The binder covered a stretch of β-sheet on coenzyme PQQ synthesis protein D (PqqD) from Hyphomicrobiales, along with a neighboring loop and a largely hydrophobic patch between helices. It was a 63-residue minibinder whose first helix lay across the sheet, with its second helix beside the loop and its C-terminal tail reaching the patch.

Target: MSKITSDTLFEHTPWVVVRPQKDNYLFYNSRTDELHLIPATGHAAYTLCDGLRTIDDITSELSDVIIVEPDVLQQRVTEFLAALETRGLLARADRHD

Starting binder: MSDFYEKMMEKASELHLIALEELGEQMSPEERERRIRRHRRRMERARRGGDEEARRRYGPLEL

Backbone model:
Amino acid sequence: MSKITSDTLFEHTPWVVVRPQKDNYLFYNSRTDELHLIPATGHAAYTLCDGLRTIDDITSELSDVIIVEPDVLQQRVTEFLAALETRGLLARADRHD
Amino acid sequence: MSDFYEKMMEKASELHLIALEELGEQMSPEERERRIRRHRRRMERARRGGDEEARRRYGPLEL
């Protein structure tokens, strides 16, 4: 239902607890009672979701550490954030200006 | 079961407990007990099923 566009903004949901575990992070969604294991690169993307950064902004910041074709990285970021939204770890932020 | 998943499952159980304590007053005692039992069953199932089951439930979501 939720089409992601260049104007889509994501922010953290308030019911998620995050703790590091070795080279990964464990996410607990207290709303769904589900745990997710997310590697450091995905956690970096999650951290950048501040309700103000667009997909392009997040992709640009990650391109400093993930060296792939720009369109490939953008698609991977888009799909990953959608997966986090589906799991309730992210929500859409205010899309008005 | 591999050391990776065993240690990950230990940390997951610790986090689950911490999170339930933080939400204690926001959650009914019945729901809290239900989640504790559900988590216990998930852990038992993962241990019984080995790495394949642990990966299915707790495998990483990768960017």
């Amino acid at each position: 239902m939720s089409k992601i566009t260049s104007d889509t903004l994501f922010e953290h949901t308030p019911w998620v607890v995050v703790r590091p575990q070795k080279d990964n992070y464990l996410f607990y969604n207290s709303r769904t009672d589900e745990l997710h294991l997310i590697p450091a690169t995905g956690h970096a993307a999650y951290t950048l979701c501040d309700g103000l950064r667009t997909i392009d902004d997040i992709t640009s910041e990650l391109s400093d550490v993930i060296i792939v074709e720009p369109d490939v990285l953008q698609q991977r970021v888009t799909e990953f954030l959608a997966a986090l939204e589906t799991r309730g770890l992210l929500a859409r932020a205010d899309r008005h200006d | 079961m591999s050391d990776f998943y065993e240690k990950m499952m230990e940390k997951a159980s610790e986090l689950h407990l911490i999170a339930l304590e933080e939400l204690g007053e926001q959650m009914s005692p019945e729901e809290r007990e239900r989640r504790i039992r559900r988590h216990r069953r998930r852990m038992e199932r993962a241990r019984r099923g080995g790495d394949e089951e642990a990966r299915r439930r707790y495998g990483p979501l990768e960017l």

Both the complexes and the binding outcomes described here were computed, not measured. Each trial mutated the template, meaning the best binder so far, and was judged against it.

## Trial 1: L23->G

L23, on the binder's first helix, rested against target S30. Replacing it with glycine was predicted to diminish binding sharply. G23 only grazed target V17. The mutation probably cost both a packing contact and some helix stability, since glycine favors helices much less than leucine does.

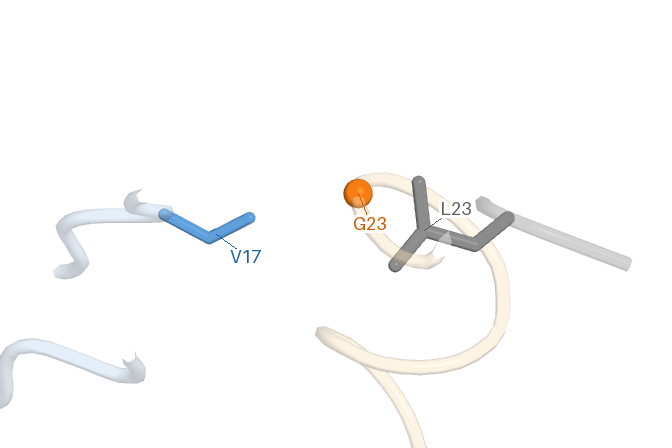
L23->G near target V17, with the old binder laid onto the new pose; old side chains are gray, new ones orange and target residues blue. Only one of the repeated predictions is pictured each time, with dashes for its possible hydrogen bonds; the text goes by what most predictions agree on, which may be fewer bonds.

## Trial 2: H16->Y, E22->M, R35->Q

On the first helix, H16 touched target Y28 and hydrogen-bonded to D33, while E22 formed a salt bridge with target R19. R35, on the second helix, hydrogen-bonded to target Y28 and the S30 backbone. Predicted binding was essentially unchanged. Y16 kept the ring contact, but those polar bonds disappeared. The binder shifted and gained packing on target Y28, L35 and H36, which may have compensated. The template stayed.

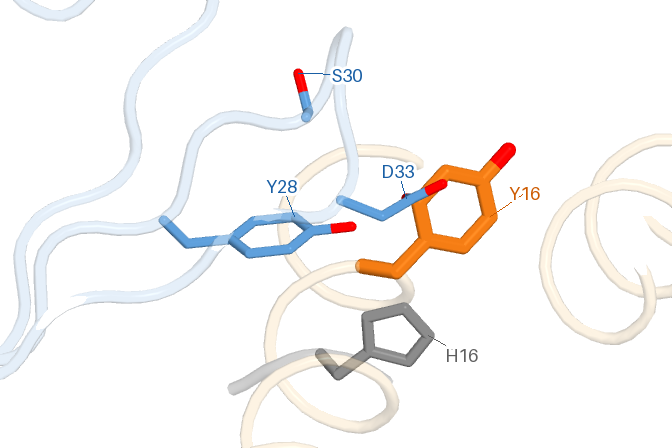
H16->Y with target Y28, S30 and D33.

## Trial 3: A19->V, Y58->V

Binder A19 sat against target Y28, and Y58, in the binder's short strand, brushed target L35 and L37. Together the mutations were predicted to diminish binding greatly. V19 still met Y28 and V58 packed on L35, so the contacts offer little explanation. A β-branched valine may have fitted poorly in the helix, though neither change was tested alone.

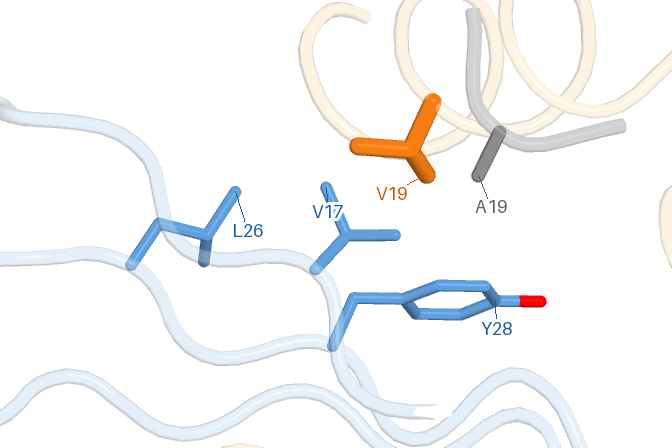
A19->V with target V17, L26 and Y28.

## Trial 4: L15->A, L61->D

Binder L15 lay among target V17, R19, L26, Y28 and L35. In the tail, L61 packed against target H36, I38 and R87 and made a backbone hydrogen bond with L37. The pair diminished predicted binding. A15 reached only L26, while D61 kept the backbone bond and traded its packing for a salt bridge to R87. One charge pair apparently could not repay the loss of nonpolar contact at two sites.

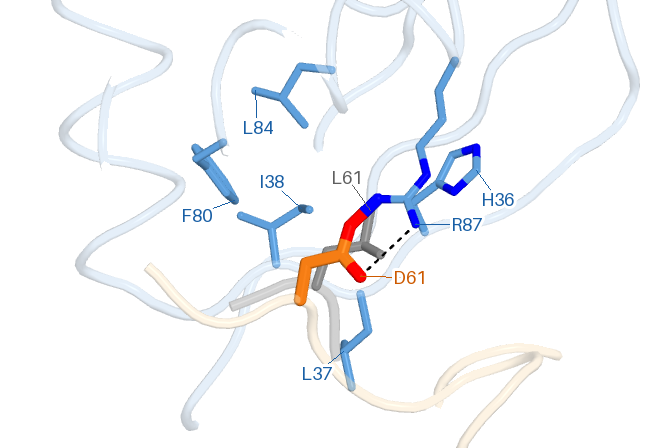
L61->D with target H36, L37, I38 and R87.

## Trial 5: R57->H, L63->F

R57, on the binder's third helix, barely reached target L35. The terminal L63 nestled among target T41, I66, V77 and F80, its backbone bonded to R76. Binding was predicted to diminish. H57 remained marginal, whereas F63 added contacts with target G42 and L62, and binder P60 came off target P39. The ring may have displaced the tail, but the two mutations cannot be separated here.

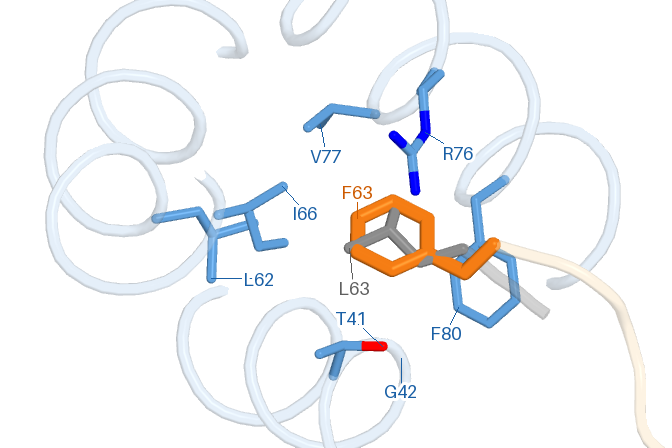
L63->F with target T41, G42, L62, I66, R76, V77 and F80.

## Trial 6: P60->Y

P60, in the binder's strand, lay against target L37 and P39. Tyrosine here was predicted to diminish binding. Y60 touched the same two residues, and binder Y58 even gained a backbone bond to target L37. The contacts do not account for the loss; perhaps so large a ring was awkward to accommodate.

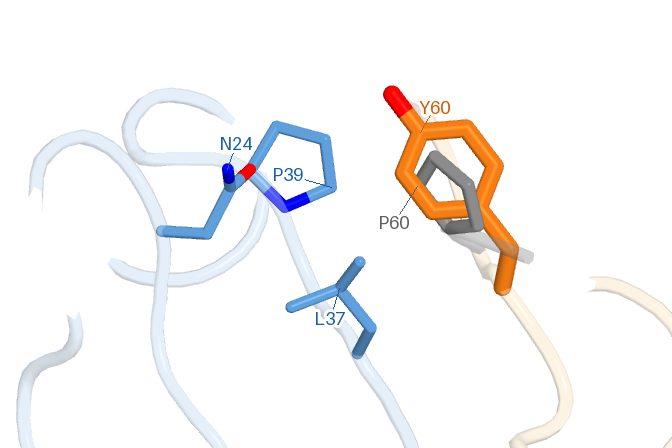
P60->Y with target N24, L37 and P39.

## Trial 7: I18->W

I18, on the binder's first helix, only just reached target R19. Tryptophan left predicted binding about where it was. W18 packed on target V17 and R19, but the salt bridge from binder E22 to R19 vanished, so gain and loss may have canceled. The mutation was not kept.

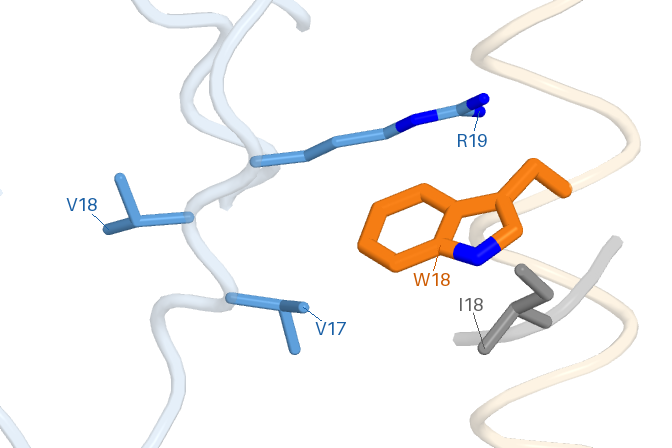
I18->W with target V17, V18 and R19.

## Trial 8: M8->W, R35->L, L61->I

Binder M8 touched target Q21, L26 and L37, R35 bonded to target Y28 and S30, and L61 leaned on target H36, I38 and R87. The combination was predicted to diminish binding. W8 spread toward target L35 and H36, the new leucine packed on target S30 and D33, and I61 reached target F80 and L84. Binder H16 and R42 lost hydrogen bonds to D33, although H39 gained one. No single mutation can be blamed.

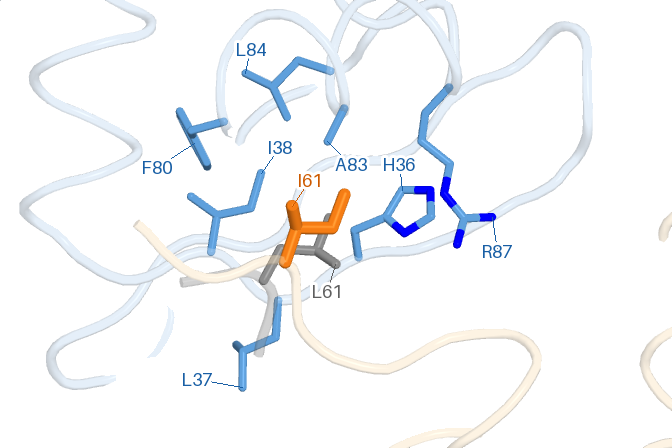
L61->I with target H36, I38, F80, L84 and R87.

## Trial 9: R35->H, L63->W

These mutations replaced the binder arginine bonded to target Y28 and S30 and the leucine lodged against target T41, I66, V77 and F80. Predicted binding diminished again, leaving the starting design as template. H35 scarcely touched S30. W63 hydrogen-bonded to T41 and reached target G42 and A45, but lost the backbone bond to R76. As with phenylalanine, binder P60 left target P39, hinting that an aromatic terminus disturbed the tail.

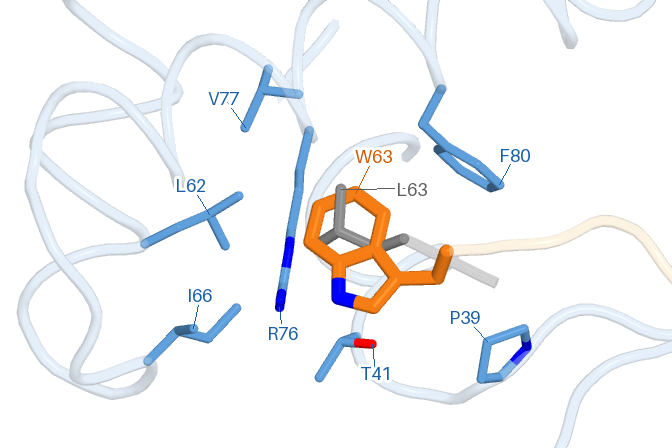
L63->W with target P39, T41, I66, R76, V77 and F80.

## Trial 10: L15->M, R42->K, P60->T

Binder L15 occupied the sheet around target V17, L26 and Y28. R42, on the second helix, held target D33 by a salt bridge and a bond to its backbone, and P60 rested on target L37 and P39. This set was predicted to boost binding and became the template. M15 packed on target V17, R19 and Y28, K42 lay against D33, and T60 made little contact. Meanwhile binder M8 and A12 settled onto target L35. Flexible methionine may have let the helix seat better, but the credit belongs to the group.

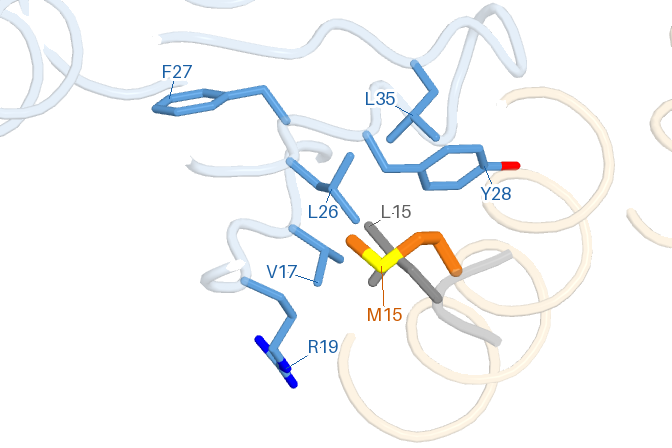
L15->M with target V17, R19, L26, Y28 and L35.

## Trial 11: K11->F

In the new template, K11 on the first helix lay against target L26 and L35. Phenylalanine boosted predicted binding and was carried forward. F11 packed on target Q21 and L26, and binder G59 gained backbone hydrogen bonds to target L35 and L37. A ring probably suited this partly nonpolar surface better than a charged lysine, and the strand pairing may have helped too.

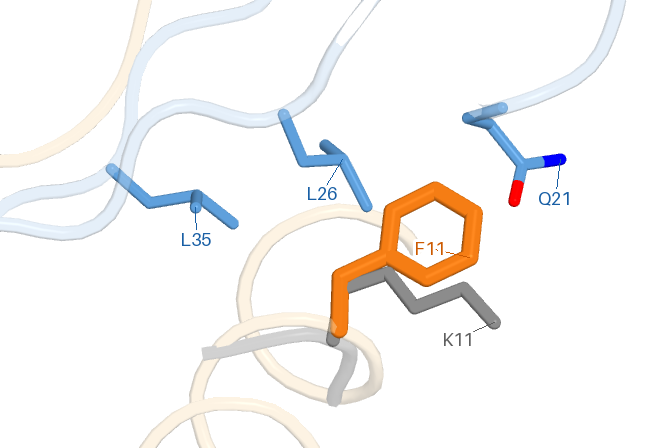
K11->F with target Q21, L26 and L35.

## Trial 12: M8->A, R35->A, G59->Y

Binder M8 now packed on target L35 and H36, R35 touched target S30, and G59 paired with the target strand. A large drop in binding was predicted. A8 barely reached the target and A35 had no stable contact. Y59 kept the pairing and packed on target H36 and R87, while binder L61 lost R87. Lost packing at the alanines, crowding by the tyrosine, or both could be responsible.

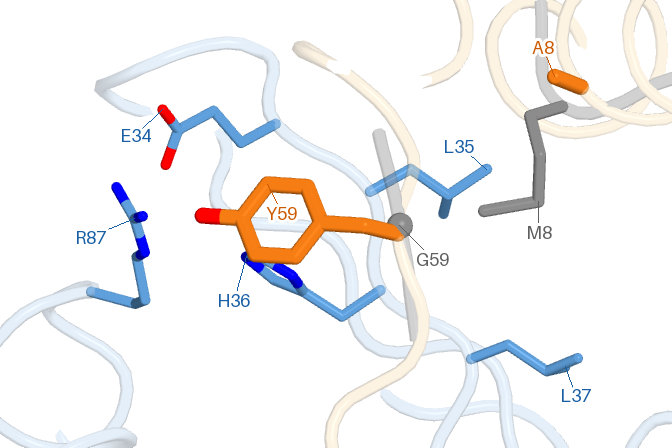
G59->Y and M8->A with target E34, L35, H36, L37 and R87.

## Trial 13: A19->L, R57->Q

Binder A19 faced target Y28, while R57 now packed on target E34 and made a backbone bond with L35. The mutations were predicted to diminish binding severely. L19 touched Y28 and S30, binder M15 lost target V17, and Q57 fell out of steady contact. Both larger residues tried at 19 came with large losses, suggesting little room over Y28, though each had an accompanying mutation.

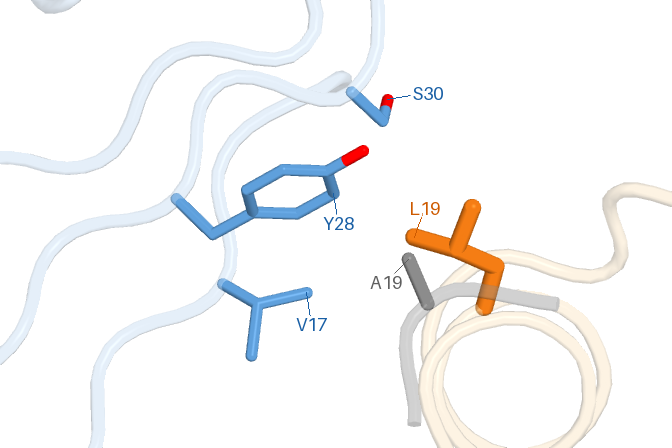
A19->L with target V17, Y28 and S30.

## Trial 14: M15->D, R38->N

Binder M15 covered target V17, R19, L26 and Y28, and R38, on the second helix, bonded to the backbone of target R31. Predicted binding diminished steeply. The complex could not be modeled with confidence, so new contacts are unknown. Burying aspartate on a mostly hydrophobic patch is a plausible cause, though the shorter N38 may have contributed.

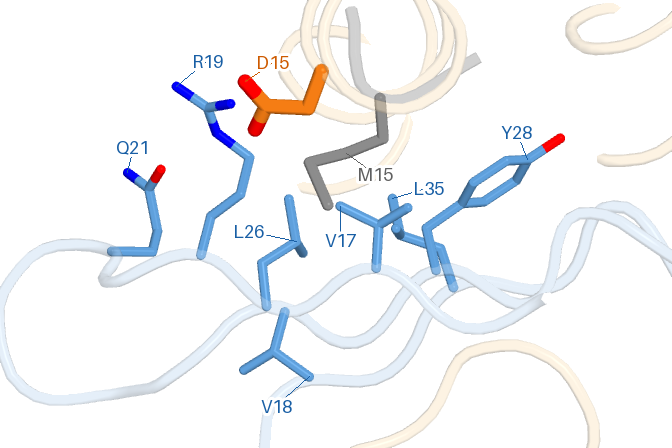
M15->D with target V17, R19, L26 and Y28.

## Trial 15: L23->G, K42->R, L61->R

Binder L23 now packed on target W15, K42 bonded to the backbone of target T32, and L61 still lay against target H36, I38 and R87. This trio was predicted to diminish binding heavily. G23 made no lasting contact, R42 restored the salt bridge with target D33, and R61 put a positive charge beside R87. Glycine had been costly alone and may explain much of this, with repulsion perhaps adding to it.

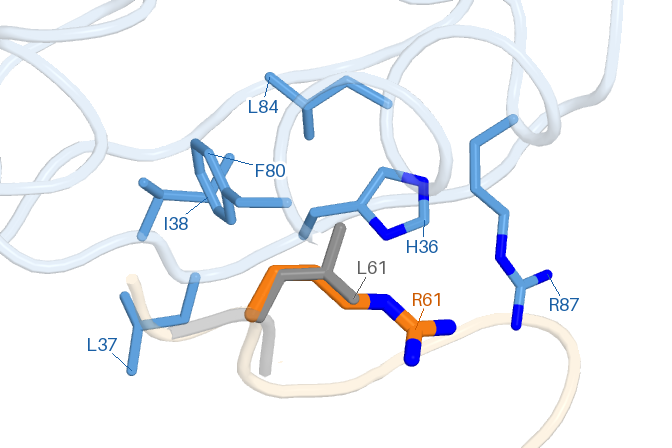
L61->R with target H36, L37, I38 and R87.

## Trial 16: R57->H, L61->I

Binder R57 touched target E34 and bonded to the L35 backbone, and L61 sat against target H36, I38 and R87. The two mutations were predicted to boost binding and were kept. H57 retained the backbone bond, while I61 gave up R87 and reached target F80 and L84, plausibly a better hydrophobic fit. Each had appeared earlier in a losing combination, so their effect was either masked there or dependent on context.

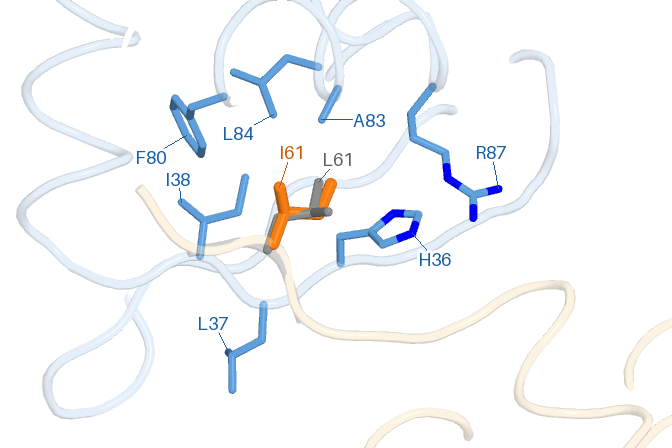
L61->I with target H36, I38, F80, L84 and R87.

## The final design

The best design carried K11->F, L15->M, R42->K, R57->H, P60->T and L61->I. It was predicted to bind far better than the start, with a confidently modeled interface.

Final binder: MSDFYEKMMEFASEMHLIALEELGEQMSPEERERRIRRHRRKMERARRGGDEEARRHYGTIEL

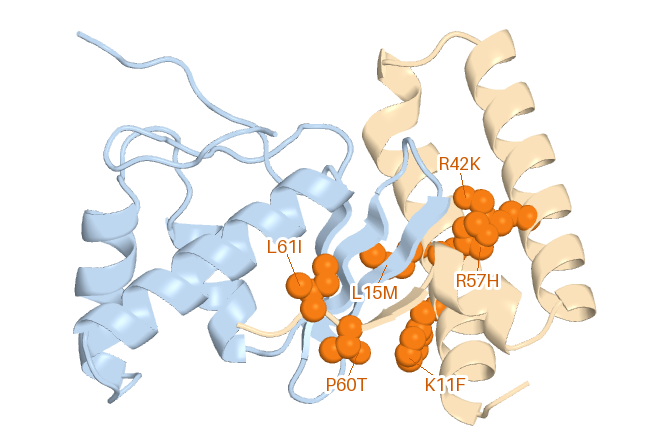
The final complex, with the target pale blue, the binder pale orange and side chains that differ from the start as orange spheres.

## What this target wants

On the first helix, the predictions favored nonpolar side chains covering the target's sheet: methionine at 8 against L35, H36 and L37, phenylalanine at 11 against Q21 and L26, and methionine at 15 across V17, R19, L26 and Y28. They also favored a small alanine at 19 over target Y28 and leucine at 23 against target W15.

In the tail, they favored backbone pairing of binder 57, 59 and 61 with target L35 and L37, plus aliphatic anchors: isoleucine at 61 toward target I38, F80 and L84, and leucine at 63 against target T41, V77 and F80. Polar residues at binder 35, 38, 39 and 42 bonded to the target's S30 to D33 stretch, though individual bonds there seemed exchangeable.

The clearest things to avoid, by these predictions, were glycine at 23 and tyrosine at 60. Evidence from combined mutations also argued against truncating 8 or 15, placing charge at 15 or 61, enlarging 19, and putting an aromatic ring at 63.